# Mutating a nanobody against a clostridial GntR-type protein

The target is an HTH GntR-type domain-containing protein from Clostridia, and the sequence used here may cover just one domain.

Target sequence: MLRGDESVPEVKDKIVKADSRNEIYNFLRNQILSLAIEPGEMLSENSLSSQMSVSRALVRDALARLIEEGYIVVYPQRGTVVTMIDPERIKQSVHTHIVLEQAVIEEICRQGLTPEQREALEQTLAKQKEITGDNEVLELLAADEHLRYLLSTFCGKEHIWNYFRTMDCDLMRVNYLQYSTFNFKVYMSSLTRWEHTQVEGRLLVDNIMRGDAEAASLICSNHFNTILWNMDTLQGIYPQFFSR

The site combines helices and loops in the target's C-terminal portion, with several aromatic side chains. The binder is a nanobody (VHH) of 126 residues.

Starting sequence: EVQLVESGGGVVQPGGSLRLSCAASGFTFSNSLNYWYRQAAGIERELIASIDFNGLTHYVKSVKGRFTISRDNSENTMYLQMNSLRAEDTGLYYCAKAVITPPPGIPFGYSPTFYWGQGTLVTVSS

In silico complex, binder last:
Amino acid sequence: MLRGDESVPEVKDKIVKADSRNEIYNFLRNQILSLAIEPGEMLSENSLSSQMSVSRALVRDALARLIEEGYIVVYPQRGTVVTMIDPERIKQSVHTHIVLEQAVIEEICRQGLTPEQREALEQTLAKQKEITGDNEVLELLAADEHLRYLLSTFCGKEHIWNYFRTMDCDLMRVNYLQYSTFNFKVYMSSLTRWEHTQVEGRLLVDNIMRGDAEAASLICSNHFNTILWNMDTLQGIYPQFFSR
Amino acid sequence: EVQLVESGGGVVQPGGSLRLSCAASGFTFSNSLNYWYRQAAGIERELIASIDFNGLTHYVKSVKGRFTISRDNSENTMYLQMNSLRAEDTGLYYCAKAVITPPPGIPFGYSPTFYWGQGTLVTVSS
């Protein structure tokens, strides 16, 4: 059992070599993002250090970063717990993303793209096209984030992504659930959810390249509003992961 | 119209096993999630196990390792294998299905419709 008096979750993916603080942090973050370590589960430095074959000090440093980013919280007398997914925080994250990303889109459309910037966008879309989504959802999340990060760099706003990382913990887990759950085609759609996201990315880039800020901004807001719609559905079908 | 009918409940001694079945009748889509809920006397119905269309399962702490949810999509049936039963497992067991479809006018959005069975009683007593 993963849970008796030993209420620490078993690490589900084997770690092969975790030689740095960043490798340990990324591994744990990916376990939390993929729901391999579920919302509400308790963590132990000792258990994680043993399971991962790394020092407790390295685990502690990784957990400190996860606390800063909102993935875990320390309760007096309860211990260290993975946070529940909070729908209200997701709504605020979505609003913040829409406002800032539409401003980025408008600035890019106004200034135009260099040939290097056009190539970088095309390479990002080409990489997204290679991801099937069947068993690589973490890779899809990273690729989608990279597209939006690239747009911010084109107008010198890359540092806002450090702040998004401190506020997006719930949004990132909902995105994982969305892509992993809605990986099927329904009667009225020929695309899975993440296939649709890839089509949205192509449309977004095409409209930015044409300088059509209004169309690109609409695609941006529709992307995030669809996440909010699907969050309500995910809350209904996975109530155990969400705060009340 | 979709109907769910549970079977397999009964009286069993502590430590024993039961297998619950939930047969769906009427047309349903393969894009559904399957659940088992439990209701003890005087308590709200609680989710105890789920399996999604990818085969990903979830269990509440009190049953994890003892209960196994499964499904047979070809027979439109889901199961709950209950081992090492305890007195606190006594209750009315409901199956549920969430069928996921796009709502009209929201492309690539998803909405659930929930269907519930009538329940089957499981009593664990000496």

Numbering is sequential along each chain and follows no antibody scheme, so any residue numbered above 126 belongs to the target. All structures and outcomes described here are model predictions, not experimental results.

At the start, the binder's L33, Y35 and D52 gather around target I237 and Y238, while its N31, F53 and I100 rest against target F184. The long CDR3 loop reaches across to target H196 and W229. Each round compares a variant with the parent sequence, meaning the best design up to that point.

## Round 1: F108G/G109R

With F108G/G109R in CDR3, the nanobody is expected to be a much stronger binder. F108 had packed against target L191 and H196, whereas G108 hydrogen-bonds through its backbone to H196 and N230. R109 replaces a glycine that made little contact, bonding to target N222 and T226 and lying against W229. Binder Y110 also gains bonds to the target backbone, although I106 leaves W229.

Glycine's flexibility may let the loop settle closer while arginine reaches new polar partners, but their contributions cannot be separated. Both mutations are carried forward.

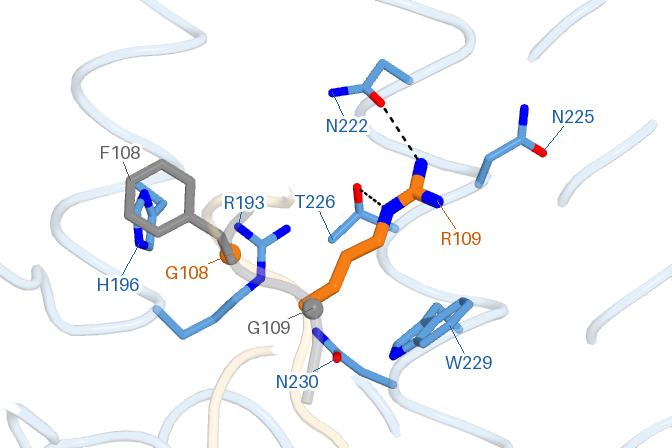
F108G/G109R near target H196, N222, T226, W229 and N230, with old side chains in gray, new ones in orange and target residues in blue. Throughout, dashed lines are the polar contacts of just the one model drawn; some don't hold up in repeat predictions, and the text doesn't count them.

## Round 2: D52E/T101A

The D52E/T101A variant is expected to be a much weaker binder and is discarded. In the parent sequence, D52 of CDR2 hydrogen-bonds to target Y238, and T101 of CDR3 only grazes V186. The variant cannot be placed reliably on the target. Glutamate's extra methylene could spoil the bond to Y238, though this is conjecture.

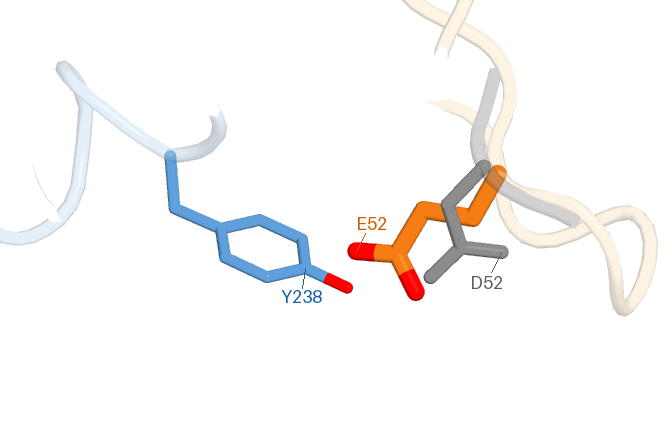
D52E beside target Y238, with the variant laid onto the earlier design's pose.

## Round 3: L33F/P107I

Combining L33F and P107I is expected to give a far weaker binder, so the parent sequence stands. L33 in CDR1 normally nestles against target I237 and Y238, while P107 in CDR3 brushes H196. No trustworthy pose emerges to explain the result. A phenyl ring might crowd the leucine's space, or removing proline might loosen the loop.

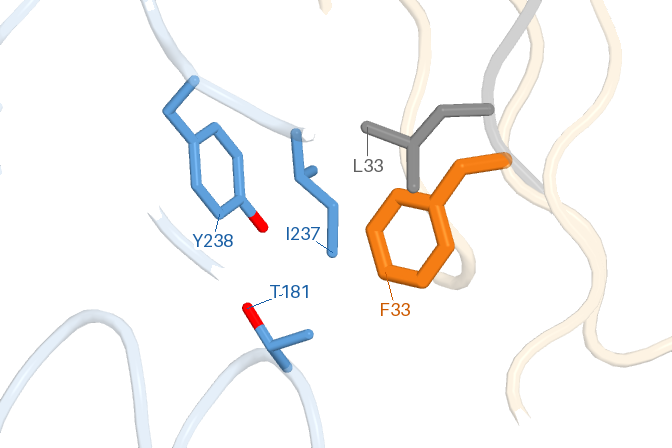
L33F with target T181, I237 and Y238.

## Round 4: Y35M/R109F

Y35M/R109F is expected to be a weaker binder and is not kept. In CDR1, methionine lacks the hydroxyl that lets Y35 bond to the backbone of target I237. F109 still packs against target W229 but cannot reproduce arginine's bonds to N222 and T226. The nanobody shifts, its Y37 takes over the I237 bond, and its D52 loses the bond to Y238. Either loss of a polar group could be responsible.

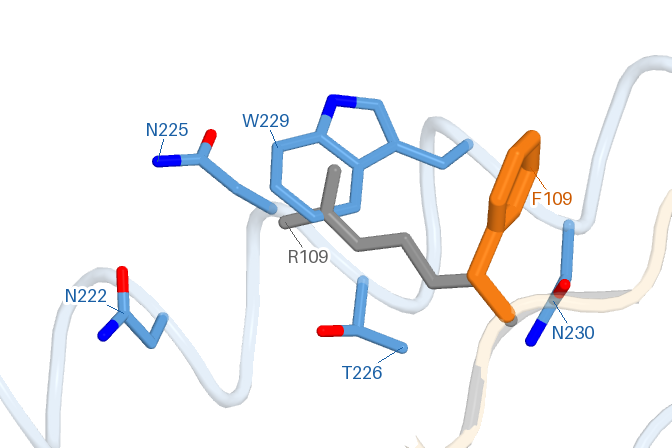
R109F with target N222, T226 and W229.

## Round 5: L33W/F114D

For L33W/F114D, the expectation is a much weaker binder, and neither mutation is retained. The complex is too uncertain to interpret. Tryptophan plausibly overfills the space beside target I237 and Y238, while D114 in CDR3 puts a charge where phenylalanine had skimmed G236 and I237.

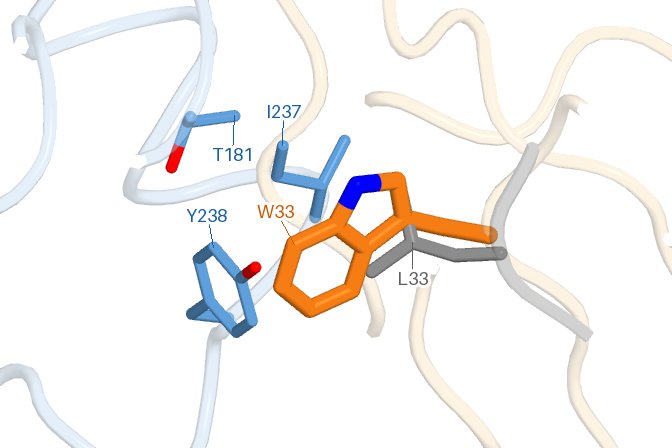
L33W near target T181, I237 and Y238, with the variant laid onto the earlier design's pose.

## Round 6: H58W

The single CDR2 mutation H58W is expected to make a stronger binder, and it joins the parent sequence. Histidine and tryptophan both lie against target Q240, so the broader indole ring may simply cover it better. Elsewhere, framework residue L47 gains contact with Q240, and binder P107 with H196.

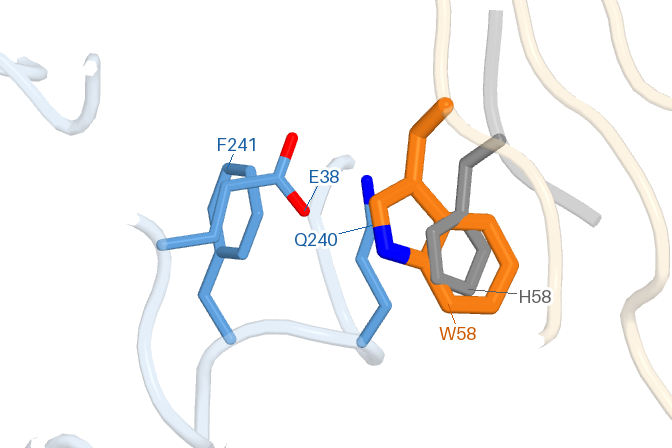
H58W with target E38, Q240 and F241.

## Round 7: D52N/W58H

With D52N/W58H, a weaker binder is expected, and the parent sequence is unchanged. Asparagine matches aspartate in size but is uncharged, and it loses the hydrogen bond and packing with target Y238. H58 touches Q240 and bonds to target E38, while binder F53 leaves F184. Because W58H undoes the previous gain, the cost of D52N alone is unknown.

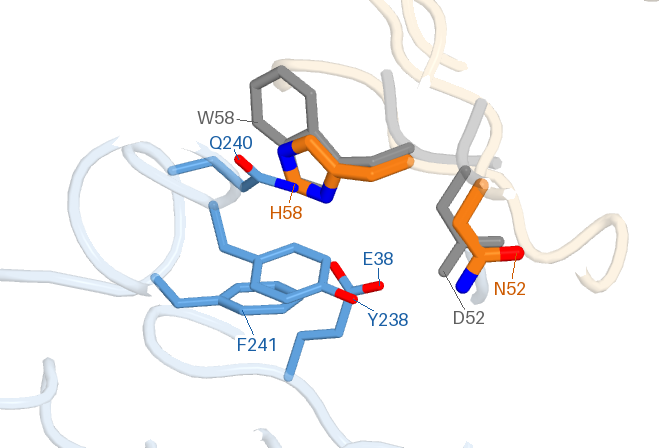
D52N/W58H with target E38, Y238 and Q240.

## Round 8: D52E/W58K

D52E/W58K is expected to be a far weaker binder and is set aside. Neither new side chain holds a stable contact, where D52 had engaged target Y238 and W58 had covered Q240. The binder's L33, Y35 and L47 lose interactions with the same stretch. Long, flexible, charged side chains seem a poor fit here, at least in combination.

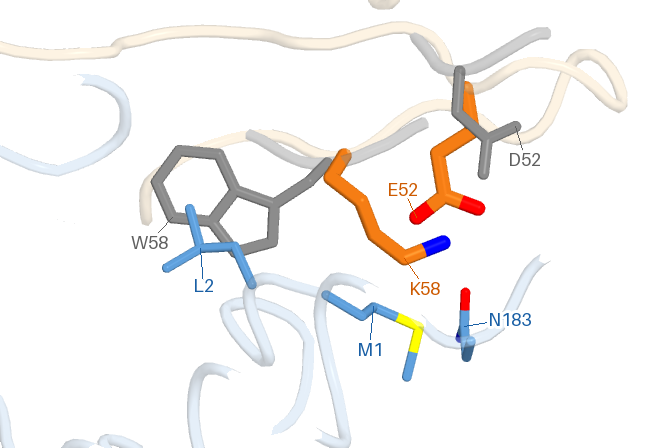
D52E/W58K with target M1, L2 and N183, with the old binder laid onto the new pose.

## Round 9: Y35P/P102F

Pairing Y35P with P102F yields what is expected to be a much weaker binder, and both are dropped. In CDR3, F102 extends proline's contact with target V186 to Y187 and S190. P35, however, gives up tyrosine's bond and packing at target I237, and binder I100 also leaves that residue. Proline may distort the strand at position 35, outweighing any benefit from the added packing.

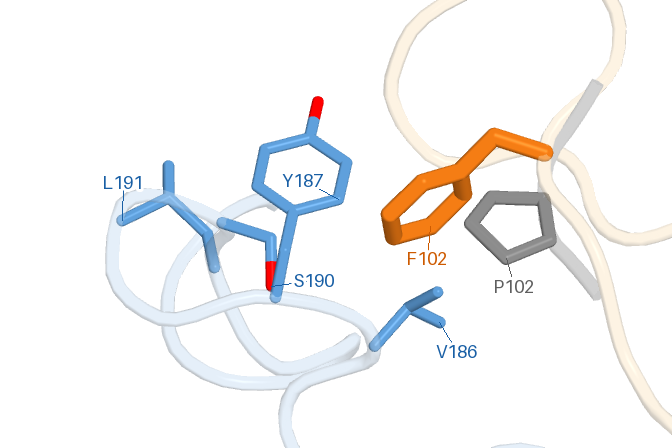
P102F with target V186, Y187, S190 and L191.

## Round 10: F53Q/P103V

F53Q/P103V is expected to be a stronger binder and becomes the parent sequence. In CDR2, Q53 trades phenylalanine's packing against target T181 and F184 for a hydrogen bond to the T181 backbone. In CDR3, V103 sits against target W229, which proline scarcely reached. Binder L56 and P112 also gain packing with F241 and I237, respectively. The benefit could come from either mutation or both.

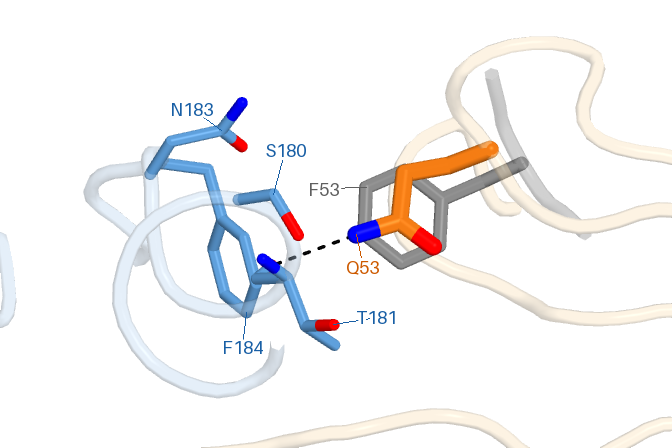
F53Q with target S180, T181, N183 and F184.

## Round 11: Y110T/P112L

The CDR3 pair Y110T/P112L is expected to produce a much weaker binder and is rejected. Y110 had packed against target F182, F184 and R193 and bonded to the backbones of L191 and R193. The shorter threonine touches F182 and V186 and bonds to N230 and T233, but misses L191 and R193. L112 adds target G236 to proline's contacts, while interactions at Y238 and Q240 are lost. Tyrosine's reach and proline's rigidity may both matter.

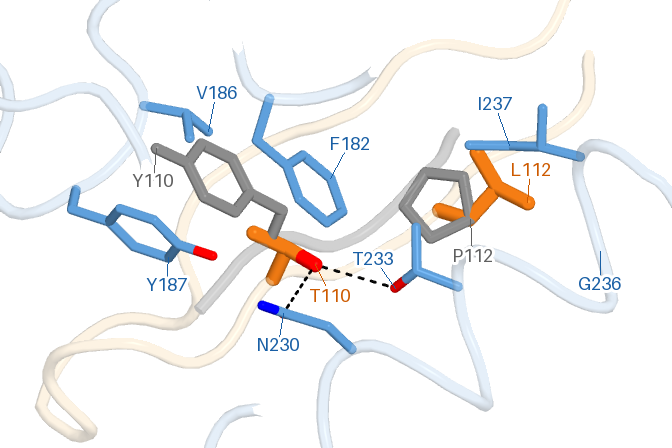
Y110T/P112L with target F182, V186, N230, T233, G236 and I237.

## Round 12: G108F/F114D

After G108F/F114D, the nanobody is expected to be a far weaker binder, so the parent sequence stays. G108 had bonded through its backbone to target N230, and F114 had rested on I237. The variant has no dependable pose. Restoring bulk at 108 might disturb the loop, and aspartate, also present in round 5, is an unlikely partner for isoleucine.

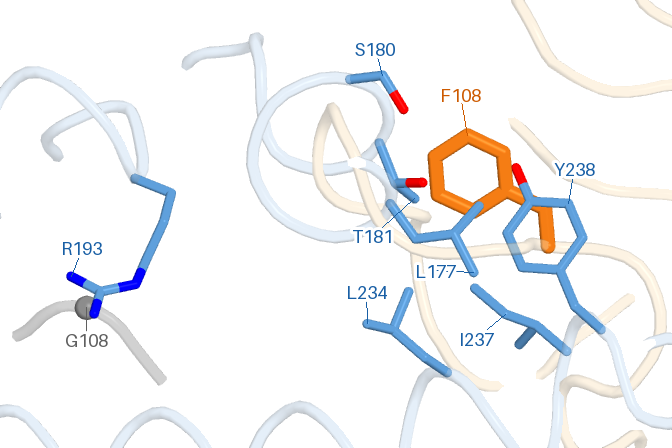
G108F with target L177, S180, T181, R193 and L234, with the variant laid onto the earlier design's pose.

## Round 13: T57I

T57I is expected to bind about as well as the parent sequence and is not adopted. Threonine and isoleucine at this CDR2 position both make only glancing contact with target E38, which probably explains why the change in polarity matters little.

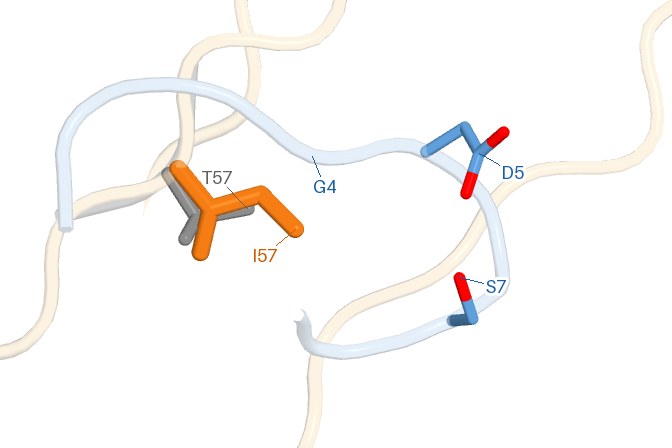
T57I with target G4, D5 and S7.

## Round 14: N31P/P107I

N31P/P107I leaves the expected binding strength about the same, and the parent sequence is retained. In CDR1, proline rests against target F184 just as asparagine did. I107 exchanges a backbone hydrogen bond to target H196 for packing against it. Both positions appear tolerant, which points to L33F as the likelier problem in round 3.

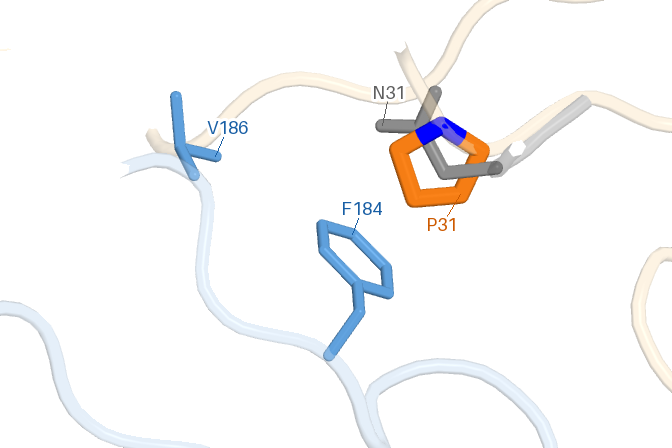
N31P with target F184 and V186.

## Round 15: Y110L/F114Y

The Y110L/F114Y variant is expected to be a weaker binder and goes no further. L110 keeps its backbone bonds to target W229, N230 and T233 and its packing with F182, but loses tyrosine's contacts with F184, L191 and R193. Y114 stays on target I237 and adds a bond to the G236 backbone. Together with round 11, this suggests that the ring and hydroxyl of Y110 are hard to replace.

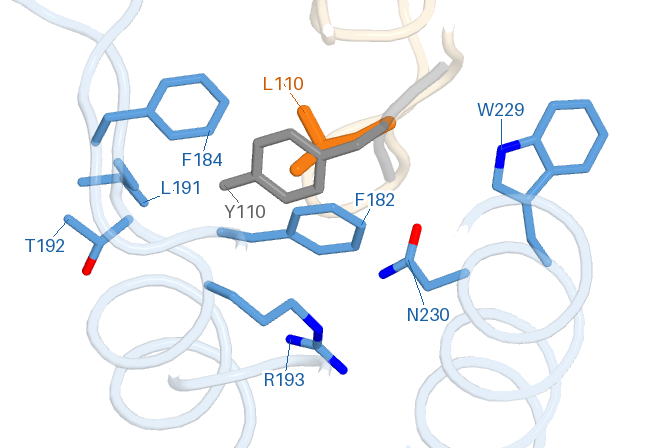
Y110L with target F182, F184, L191, R193, W229 and N230.

## Round 16: Q53S

On its own, Q53S is expected to make a much weaker binder, so glutamine stays. The bond to the target T181 backbone disappears, and the nanobody moves, leaving serine in faint contact with R210. In CDR3, P107, R109 and Y110 lose bonds to target H196, N222 and L191, respectively. Serine is probably too short to span a gap that both phenylalanine and glutamine can bridge.

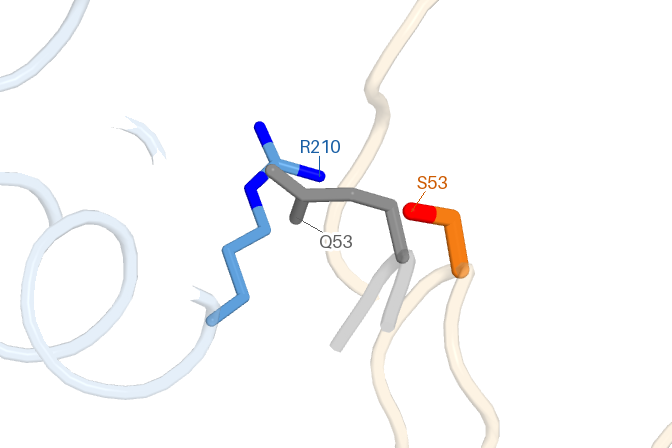
Q53S with target R210, with the old binder laid onto the new pose.

## Round 17: N31I/L33F

With N31I/L33F in CDR1, the design is expected to be a weaker binder, and neither mutation is kept. I31 preserves the contact with target F184. F33 adds T181 to leucine's contacts with I237 and Y238, but binder D52 loses its hold on Y238, and binder S50 its bond to Q240. The larger ring may displace its neighbors, an interpretation consistent with rounds 3 and 5.

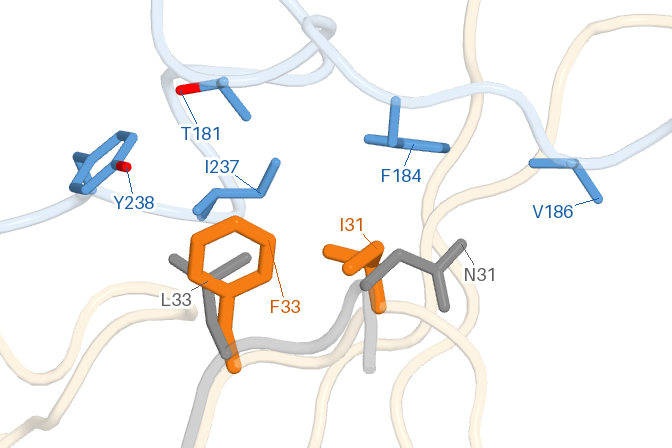
N31I/L33F with target T181, F184, I237 and Y238.

## The final design: F53Q/H58W/P103V/F108G/G109R

The best design of the series carries the mutations from rounds 1, 6 and 10. It is expected to be a much stronger binder than the starting nanobody, and its interface is predicted with confidence.

Final sequence: EVQLVESGGGVVQPGGSLRLSCAASGFTFSNSLNYWYRQAAGIERELIASIDQNGLTWYVKSVKGRFTISRDNSENTMYLQMNSLRAEDTGLYYCAKAVITPVPGIPGRYSPTFYWGQGTLVTVSS

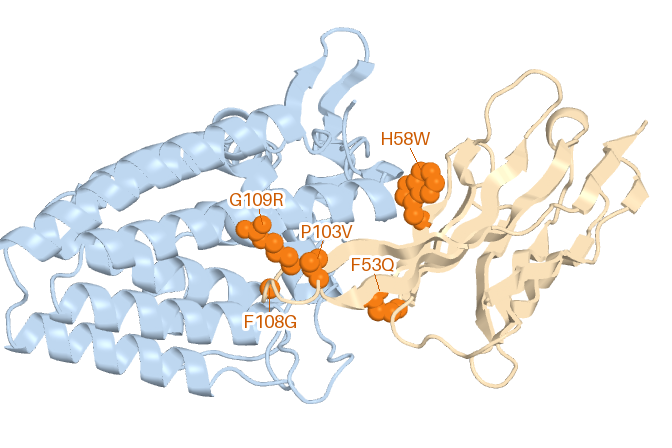
The whole final complex, with the target in pale blue, the binder in pale orange and side chains that differ from the start as orange spheres.

## What this target wants from a binder

Along target I237, Y238 and Q240, the predictions favor a closely fitted set of binder residues: a medium-sized leucine at 33, a hydrogen-bonding tyrosine at 35, a short aspartate at 52 and a broad tryptophan at 58. At binder position 53, they favor a side chain long enough to reach target T181, such as glutamine.

In CDR3, the favored arrangement is glycine at 108, arginine at 109 reaching target N222 and T226, and tyrosine at 110 bonding to the L191 and R193 backbones. Nonpolar residues at 100, 103, 112 and 114 cover target F182, F184, W229 and I237. Binder positions 31, 57 and 107 appear more forgiving.

The predictions disfavor serine at 53. With less certainty, because these mutations come in pairs, they also argue against aromatic bulk at 33, glutamate at 52, aspartate at 114 and replacing the tyrosines at 35 or 110.